The target is a putative quinol monooxygenase from Methylococcaceae, and the sequence used here may be a single domain of it. The site is an almost entirely helical surface where small and hydrophobic side chains lie among polar and charged ones.

Target sequence: MIELHLLIHLPRRQKRTVLAAFQSLAKWARAEHGCISVELFVAASDPGCLCYVETWKSEAELRQMIRSRHFSQLIALMECASKAPACEFRIIEQTYGLELAAQVRAHRAAEQRLAPGRRPSVGMIFSDNDFNYTNEENKP

Starting binder, a 116-residue nanobody (VHH): EVQLVESGGGLVQAGGSLRLSCAASGSVSFVNPMGWYRQAPGKQRVVVASIIGKSFTEYSNSVKGRFTISRDNAKNTVYLQMNSLKPEDTAVYYCWLQDLDRNDYWGQGTQVTVSS

In silico complex, binder last:
Amino acid sequence: MIELHLLIHLPRRQKRTVLAAFQSLAKWARAEHGCISVELFVAASDPGCLCYVETWKSEAELRQMIRSRHFSQLIALMECASKAPACEFRIIEQTYGLELAAQVRAHRAAEQRLAPGRRPSVGMIFSDNDFNYTNEENKP
Amino acid sequence: EVQLVESGGGLVQAGGSLRLSCAASGSVSFVNPMGWYRQAPGKQRVVVASIIGKSFTEYSNSVKGRFTISRDNAKNTVYLQMNSLKPEDTAVYYCWLQDLDRNDYWGQGTQVTVSS
């Protein structure tokens, strides 16, 4: 999966028009083949700051979107920004749900039971590997 | 709702120049794609040039280097500067705009005739 991640500060004069344009582009992108999702967020601490996220199934479909009129319209919106926008393409190799947290918490509980009067090793995460802090540098 | 009004067509000798204008009124902004299509007698309407924002222009291969599209966002007006005109440029030229819902709007057309 690949995300287009756009952080933009909306201009005061054009805020309503620019926001409406992002909402429309999101609607159309969601209908495109290979688009997994499009999400639009407003920063809680700065309502002029918008985060626009498109998630695409593959690099090929992302490259097709980048060549399209849709991406030209996104760039035109970026040119309206009151500050230089941040635009990133993020490759998502793996996503874990709450099962990761549950696994980590069970490992911590197991270490606590194993170590009455002993400290857990930093290397014990999922499969054993020495850790953590410890930094033992060694000192040979 | 959008209304498009073209002007600037006419008769010109080959090698000459014309400038077309299209004034857009209604709910229009610079993020709306605008452009020019043309239709020669007996042929389909085809794209000539388009613009998104100030800088994202596209041209058909037959007009590259001869035609220039530009946009005055303060007036919601798009222009087509046509230089080095050829008889094959003879057509009705239509202004085009696409709204945010992807509905297309067209002007009534302006005739361009290039005599040899």

The site draws mainly on two stretches of the target, Thr17 to Trp28 and Arg69 to Cys80. Numbering is sequential along each chain and follows no antibody scheme. All structures and changes in binding described here are computed predictions, not measurements. Each mutant is built on and compared with the current lead, which at first is the starting nanobody.

## Mutant 1: F56K, L100F, R102I

With F56K, L100F and R102I, the binder is predicted to hold the target far more loosely. In the lead, Phe56 of CDR2 rests against target Ser72 and Ile75. In CDR3, Leu100 lies against target Ala21 and Ser24, while Arg102 contacts Trp28 and forms a salt bridge with Glu32. The mutant cannot be placed reliably on the target, and no single replacement can be blamed. None is kept.

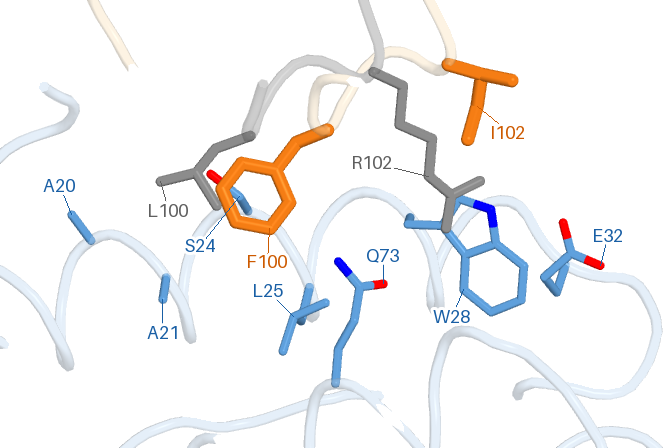
L100F and R102I near target Ala21, Ser24, Trp28 and Glu32, with old side chains in gray, new ones in orange and target residues in blue. These views use one predicted model apiece and draw its polar contacts as dashes; the text counts only contacts that most of the models share.

## Mutant 2: V31I, F56T, L100W

Where V31I, F56T and L100W are made, predicted affinity is roughly preserved. Binder residue 31 keeps its contact with target Leu77 but loses a backbone hydrogen bond to Gln73, and the smaller Thr56 reaches Ser72 but not Ile75. Trp100 retains the backbone hydrogen bonds to target Ser24 and Trp28, and the backbone of binder Lys54 gains one to Glu79. Gains and losses may cancel, and the lead is unchanged.

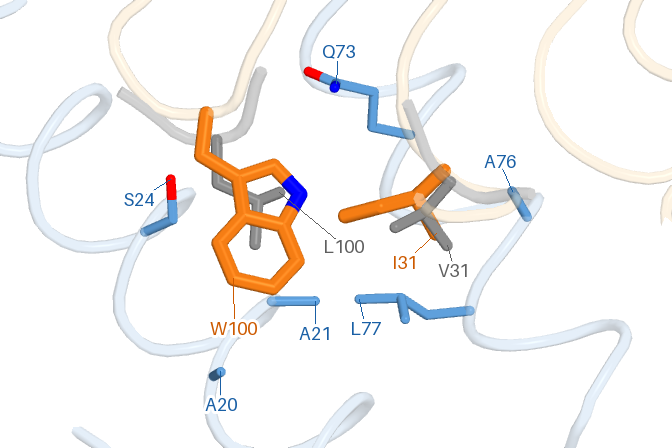
L100W and V31I beside target Ala21, Ser24, Gln73 and Leu77.

## Mutant 3: V31I, F56R, D101E

The binder bearing V31I, F56R and D101E is predicted to engage the target more tightly than the current lead does. Ile31, a carbon larger than valine, adds target Ala21, Gln73 and Ala76 to its packing against Leu77 and keeps the backbone bond to Gln73. Arg56 gives up target Ser72 but stays against Ile75 and forms a salt bridge with Glu79. Glu101 pairs with target Lys27 as aspartate did. Fuller packing and the new charge pair are both plausible contributors, and all three replacements are carried forward.

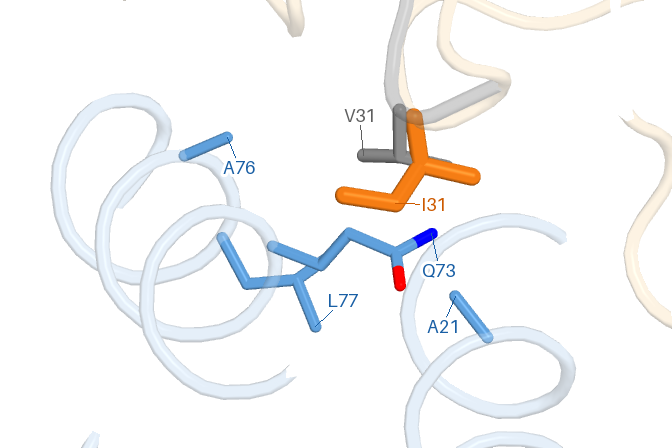
V31I among target Ala21, Gln73, Ala76 and Leu77.

## Mutant 4: F30Q, I52T, R102V

Taken together, F30Q, I52T and R102V appear to disfavor modelled binding strongly. In the lead, Phe30 touches target Gln14 and Cys80, Ile52 lies across Arg69, Ser72 and Gln73, and Arg102 meets Trp28 and Glu32. Each replacement shrinks a contacting side chain, but the mutant has no trustworthy bound structure to show which loss matters. The lead stands.

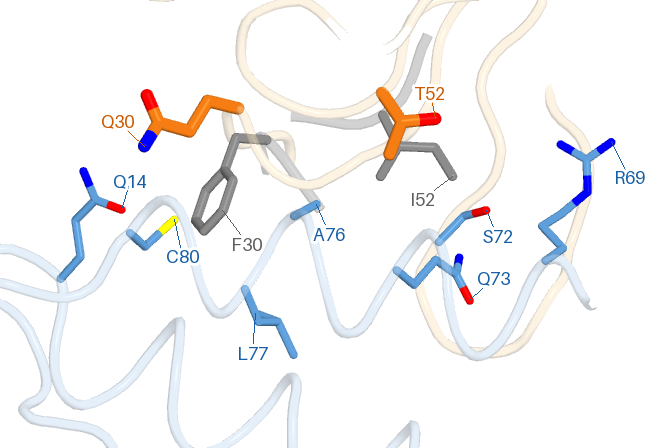
F30Q and I52T with target Gln14, Arg69, Ser72, Gln73 and Cys80.

## Mutant 5: L100R

With L100R applied, binding is expected to be greatly reduced. Binder Leu100 sits against target Ser24, and its backbone hydrogen-bonds to Ser24 and Trp28. No convincing complex emerges with arginine. A long, charged side chain may be hard to accommodate so close to the helix, and leucine stays.

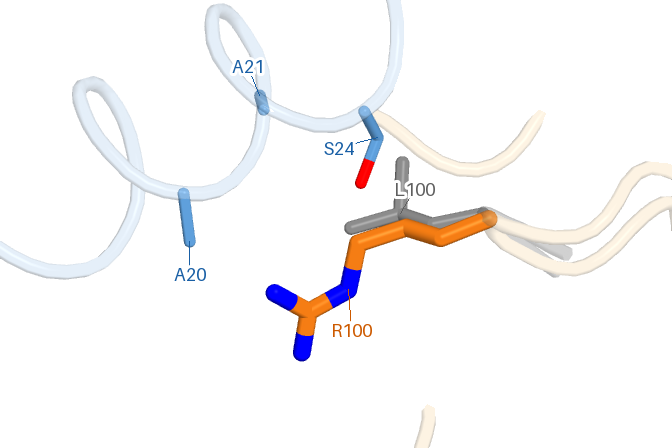
L100R next to target Ala20, Ala21 and Ser24.

## Mutant 6: I31L

The model suggests that I31L leaves affinity lower than before. Leu31 still touches target Ala76 and Leu77, but loses Ala21 and both the packing and the backbone bond at Gln73. In CDR3, Leu100 loses its backbone bond to target Ser24, which bonds to Glu101 instead. Since leucine and isoleucine are the same size, the position of the branch probably matters. Ile31 is retained.

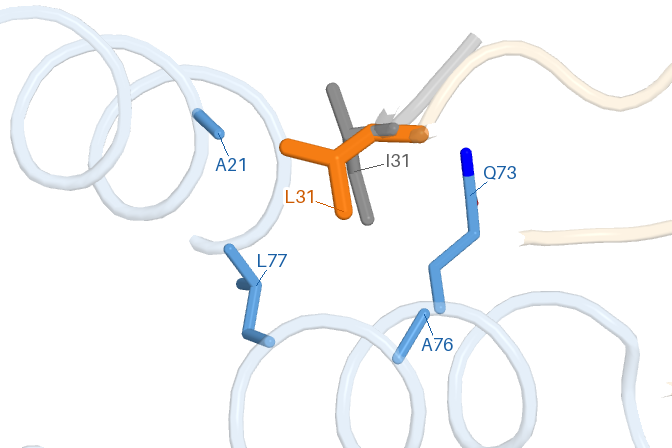
I31L among target Ala21, Gln73, Ala76 and Leu77.

## Mutant 7: R102Q

With R102Q, the binder is predicted to hold the target far more loosely. Arg102 lies against target Trp28 and pairs with Glu32, whereas the glutamine mutant has no dependable placement. Glutamine is shorter and lacks the flat, cationic guanidinium group that suits both an aromatic ring and a carboxylate. This mutant does not separate those roles, and it is dropped.

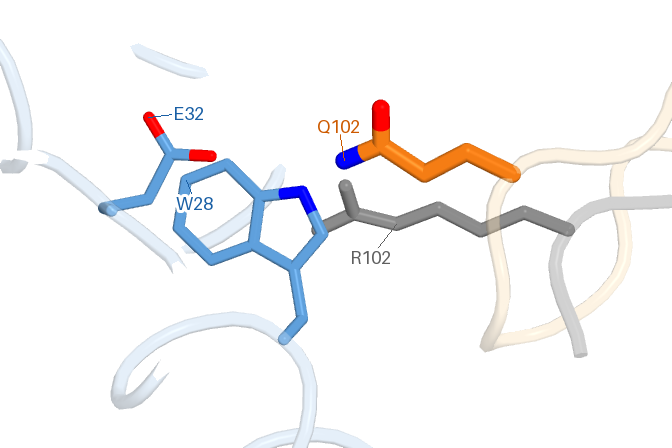
R102Q beside target Trp28 and Glu32.

## Mutant 8: E101R

Where E101R is made, computed affinity falls. The salt bridge from binder Glu101 to target Lys27 disappears, and Arg101 only grazes Trp28. A new hydrogen bond from binder Gln98 to target Arg69 evidently does not compensate. The lysine seems to call for an acidic partner, and the lead keeps Glu101.

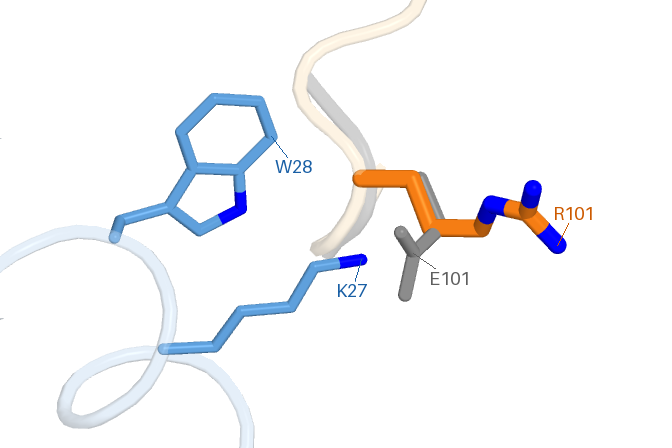
E101R beside target Lys27 and Trp28.

## Mutant 9: F30L

The binder bearing F30L is modelled as engaging the target more tightly than the current lead does. Leu30 keeps the contact with target Cys80 and gives up Gln14, while neighboring Ile31 now reaches target Leu25. The smaller side chain may let CDR1 settle more closely.

The gain comes even though binder Trp96 leaves target Arg69 and Arg102 loses its salt bridge with Glu32, which suggests that neither contact is essential. F30L joins the lead.

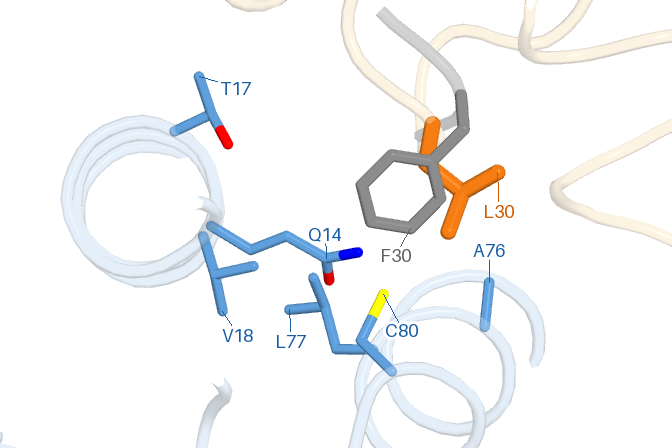
F30L with target Gln14, Ala76, Leu77 and Cys80.

## Mutant 10: S29N

Taken on its own, S29N appears to favor predicted binding. Binder Ser29 only brushes target Ala21, whereas Asn29 hydrogen-bonds to the backbone of Thr17. The longer amide side chain probably spans a gap that the serine hydroxyl cannot. Binder Leu100 also gains contact with target Ala20, and S29N is carried forward.

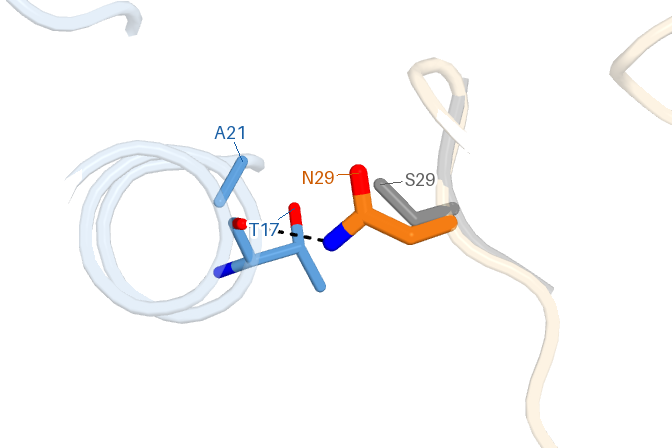
S29N beside target Thr17 and Ala21.

## Mutant 11: I52P, L100I, R102H

With I52P, L100I and R102H applied, binding is expected to be sharply reduced. In the lead, Ile52 contacts target Arg69, Ser72 and Gln73, Leu100 rests on Ala20 and Ser24, and Arg102 lies against Trp28. Proline restricts the backbone, isoleucine moves a branch toward it, and histidine shortens the reach. The mutant's position is too uncertain to tell these effects apart, and none of the replacements is adopted.

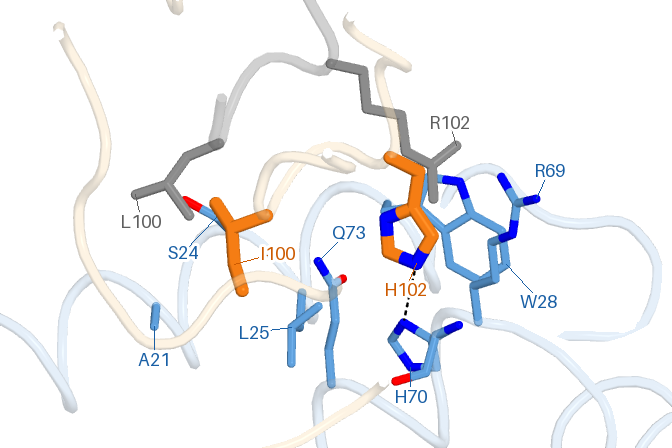
L100I and R102H with target Ala21, Ser24, Leu25 and Trp28.

## Mutant 12: L100I

The model suggests that L100I alone leaves affinity far lower than before. Ile100 touches target Ala20, Ala21 and Ser24 and keeps the backbone bond to Ser24, but loses the one to Trp28. CDR1 also loosens, with Asn29 parting from target Thr17, Leu30 from Ala76 and Ile31 from Leu25, although Ile31 picks up Ala76. Branching next to the backbone may distort CDR3 enough to shift the whole binder. Leu100 stays.

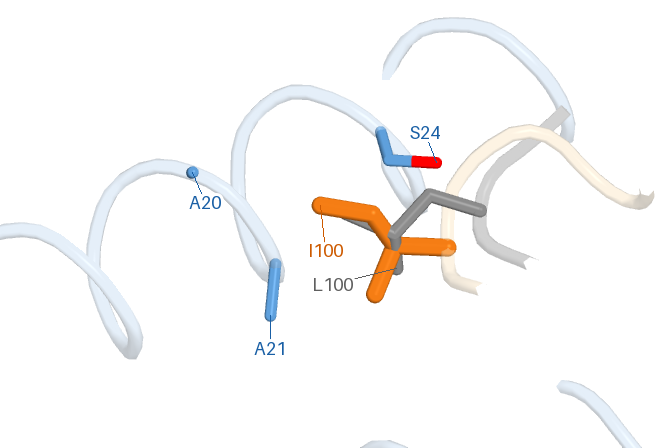
L100I against target Ala20, Ala21 and Ser24.

## Mutant 13: L30F, S55R, R102T

With L30F, S55R and R102T, the binder is predicted to bind much more loosely. In the lead, Leu30 contacts target Ala76 and Cys80, Ser55 skims Glu79, and Arg102 rests on Trp28. No reliable complex is available to explain the result. Restoring Phe30 and removing Arg102 both look unfavorable from earlier mutants, so S55R cannot be judged separately. The lead is unchanged.

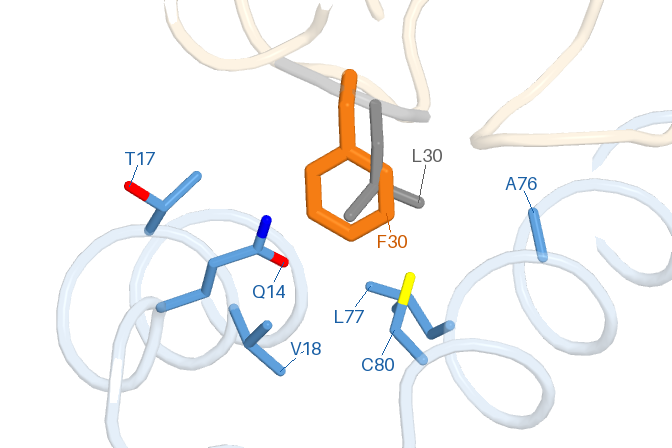
L30F with target Gln14, Ala76, Leu77 and Cys80.

## Mutant 14: R102G

Where R102G is made, predicted affinity drops steeply. Glycine loses the packing against target Trp28 and makes no lasting contact of its own. Binder Leu100 also loses Ala20 and its backbone bonds to Ser24 and Trp28. New hydrogen bonds from binder Ser55 to Glu79 and binder Gln98 to Arg69 do not make up for this.

Because the current lead already lacks the Glu32 salt bridge, arginine's value probably lies in covering Trp28 and steadying CDR3. It is retained.

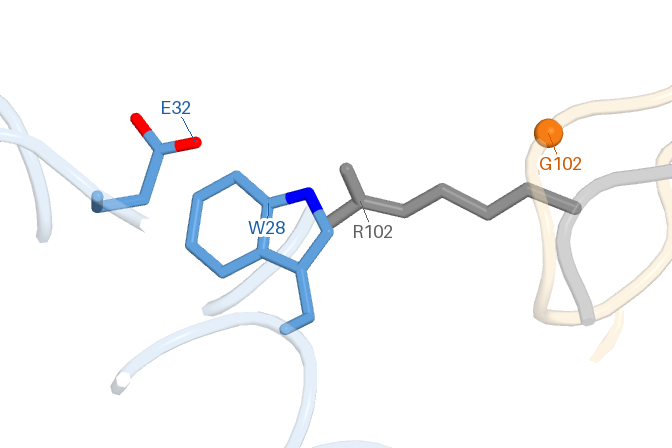
R102G beside target Trp28 and Glu32.

## Mutant 15: I31L

The binder bearing I31L, now alongside Asn29 and Leu30, is predicted to engage the target far less tightly than the current lead does. Leu31 keeps target Leu77 and the backbone bond to Gln73, but trades packing against Ala21, Leu25 and Gln73 for Ala76. Binder Asn29, Leu30 and Leu100 lose their contacts with Thr17, Ala76 and Ala20, respectively. The backbone bond survives this time, so side-chain fit is the likelier common cause here and in mutant 6. Ile31 stays.

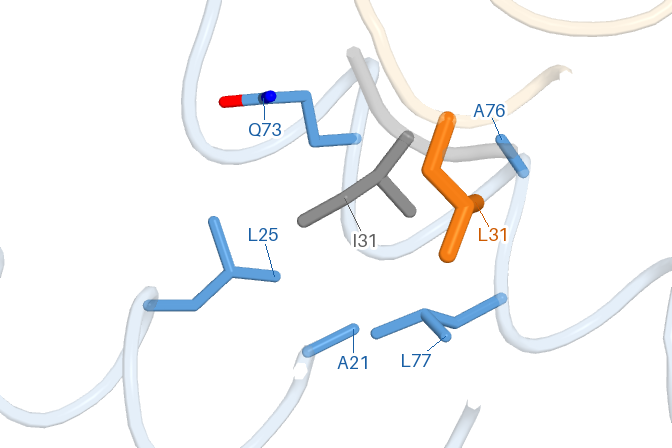
I31L among target Ala21, Leu25, Gln73, Ala76 and Leu77.

## Mutant 16: I31V, E101M, R102L

Taken together, I31V, E101M and R102L appear to disfavor computed binding heavily. They shorten the side chain lying between target Leu25 and Leu77, remove the charge paired with Lys27, and replace the arginine against Trp28. Any of these could contribute, but the mutant yields no credible bound arrangement to inspect. It is set aside.

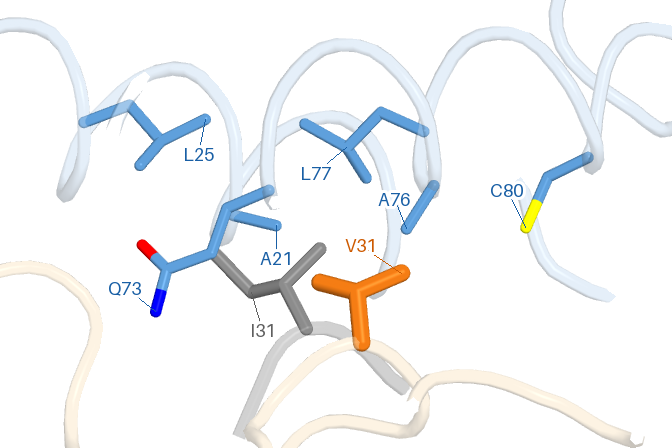
I31V among target Ala21, Leu25, Gln73 and Leu77.

## Mutant 17: I52N

With I52N applied, binding is expected to be much reduced. Binder Ile52 lies across target Arg69, Ser72 and Gln73, and the asparagine mutant cannot be positioned with any certainty. Although those target residues are polar, their side-chain carbons offer a packing surface that probably suits a hydrocarbon better than an amide. The lead keeps Ile52.

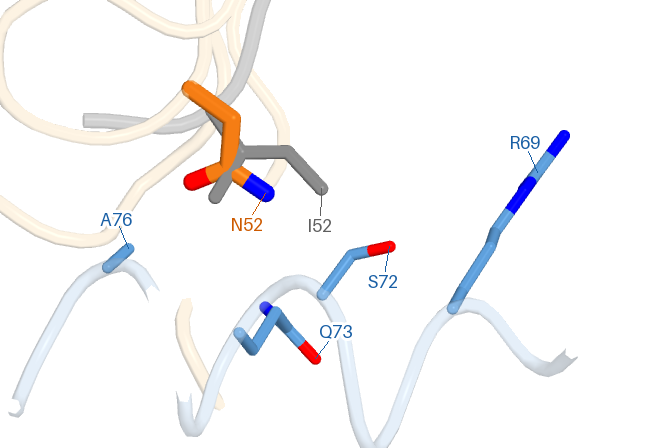
I52N beside target Arg69, Ser72, Gln73 and Ala76.

## The resulting design

The best design overall is mutant 10, which carries S29N, F30L, V31I, F56R and D101E. It is predicted to bind far better than the starting nanobody, though confidence in its modelled interface is only moderate.

Final sequence: EVQLVESGGGLVQAGGSLRLSCAASGSVNLINPMGWYRQAPGKQRVVVASIIGKSRTEYSNSVKGRFTISRDNAKNTVYLQMNSLKPEDTAVYYCWLQDLERNDYWGQGTQVTVSS

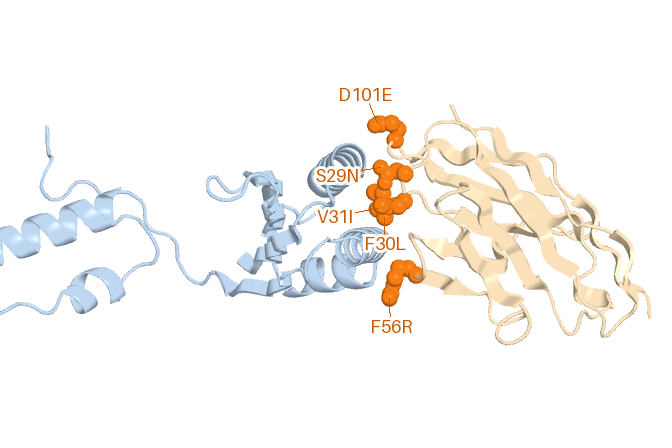
The whole final complex, with the target in pale blue, the binder in pale orange and side chains that differ from the start as orange spheres.

## What this target wants from a binder

In CDR1, the predictions favor closely fitted aliphatic side chains. Ile31 bridges both stretches of the site, touching target Ala21, Leu25, Gln73 and Leu77. Leucine is preferred to phenylalanine at binder position 30, near Ala76 and Cys80, and Asn29 adds a hydrogen bond to the target backbone at Thr17.

In CDR2, they favor hydrophobic Ile52 over target Arg69, Ser72 and Gln73. Binder Arg56 suits Ile75 and Glu79 chemically, but its benefit is never tested alone.

In CDR3, they favor Leu100 with its backbone bonded to target Ser24 and Trp28, an acidic residue at 101 facing Lys27, and Arg102 against Trp28. Tryptophan at 100 is tolerated in one combination, so bulk alone does not seem to be the limit there.

The predictions argue against arginine at binder position 100 or 101, asparagine at 52, and giving up Arg102, since every mutant lacking it fares far worse. They also warn against treating leucine and isoleucine as interchangeable, because this surface favors isoleucine at 31 and leucine at 100.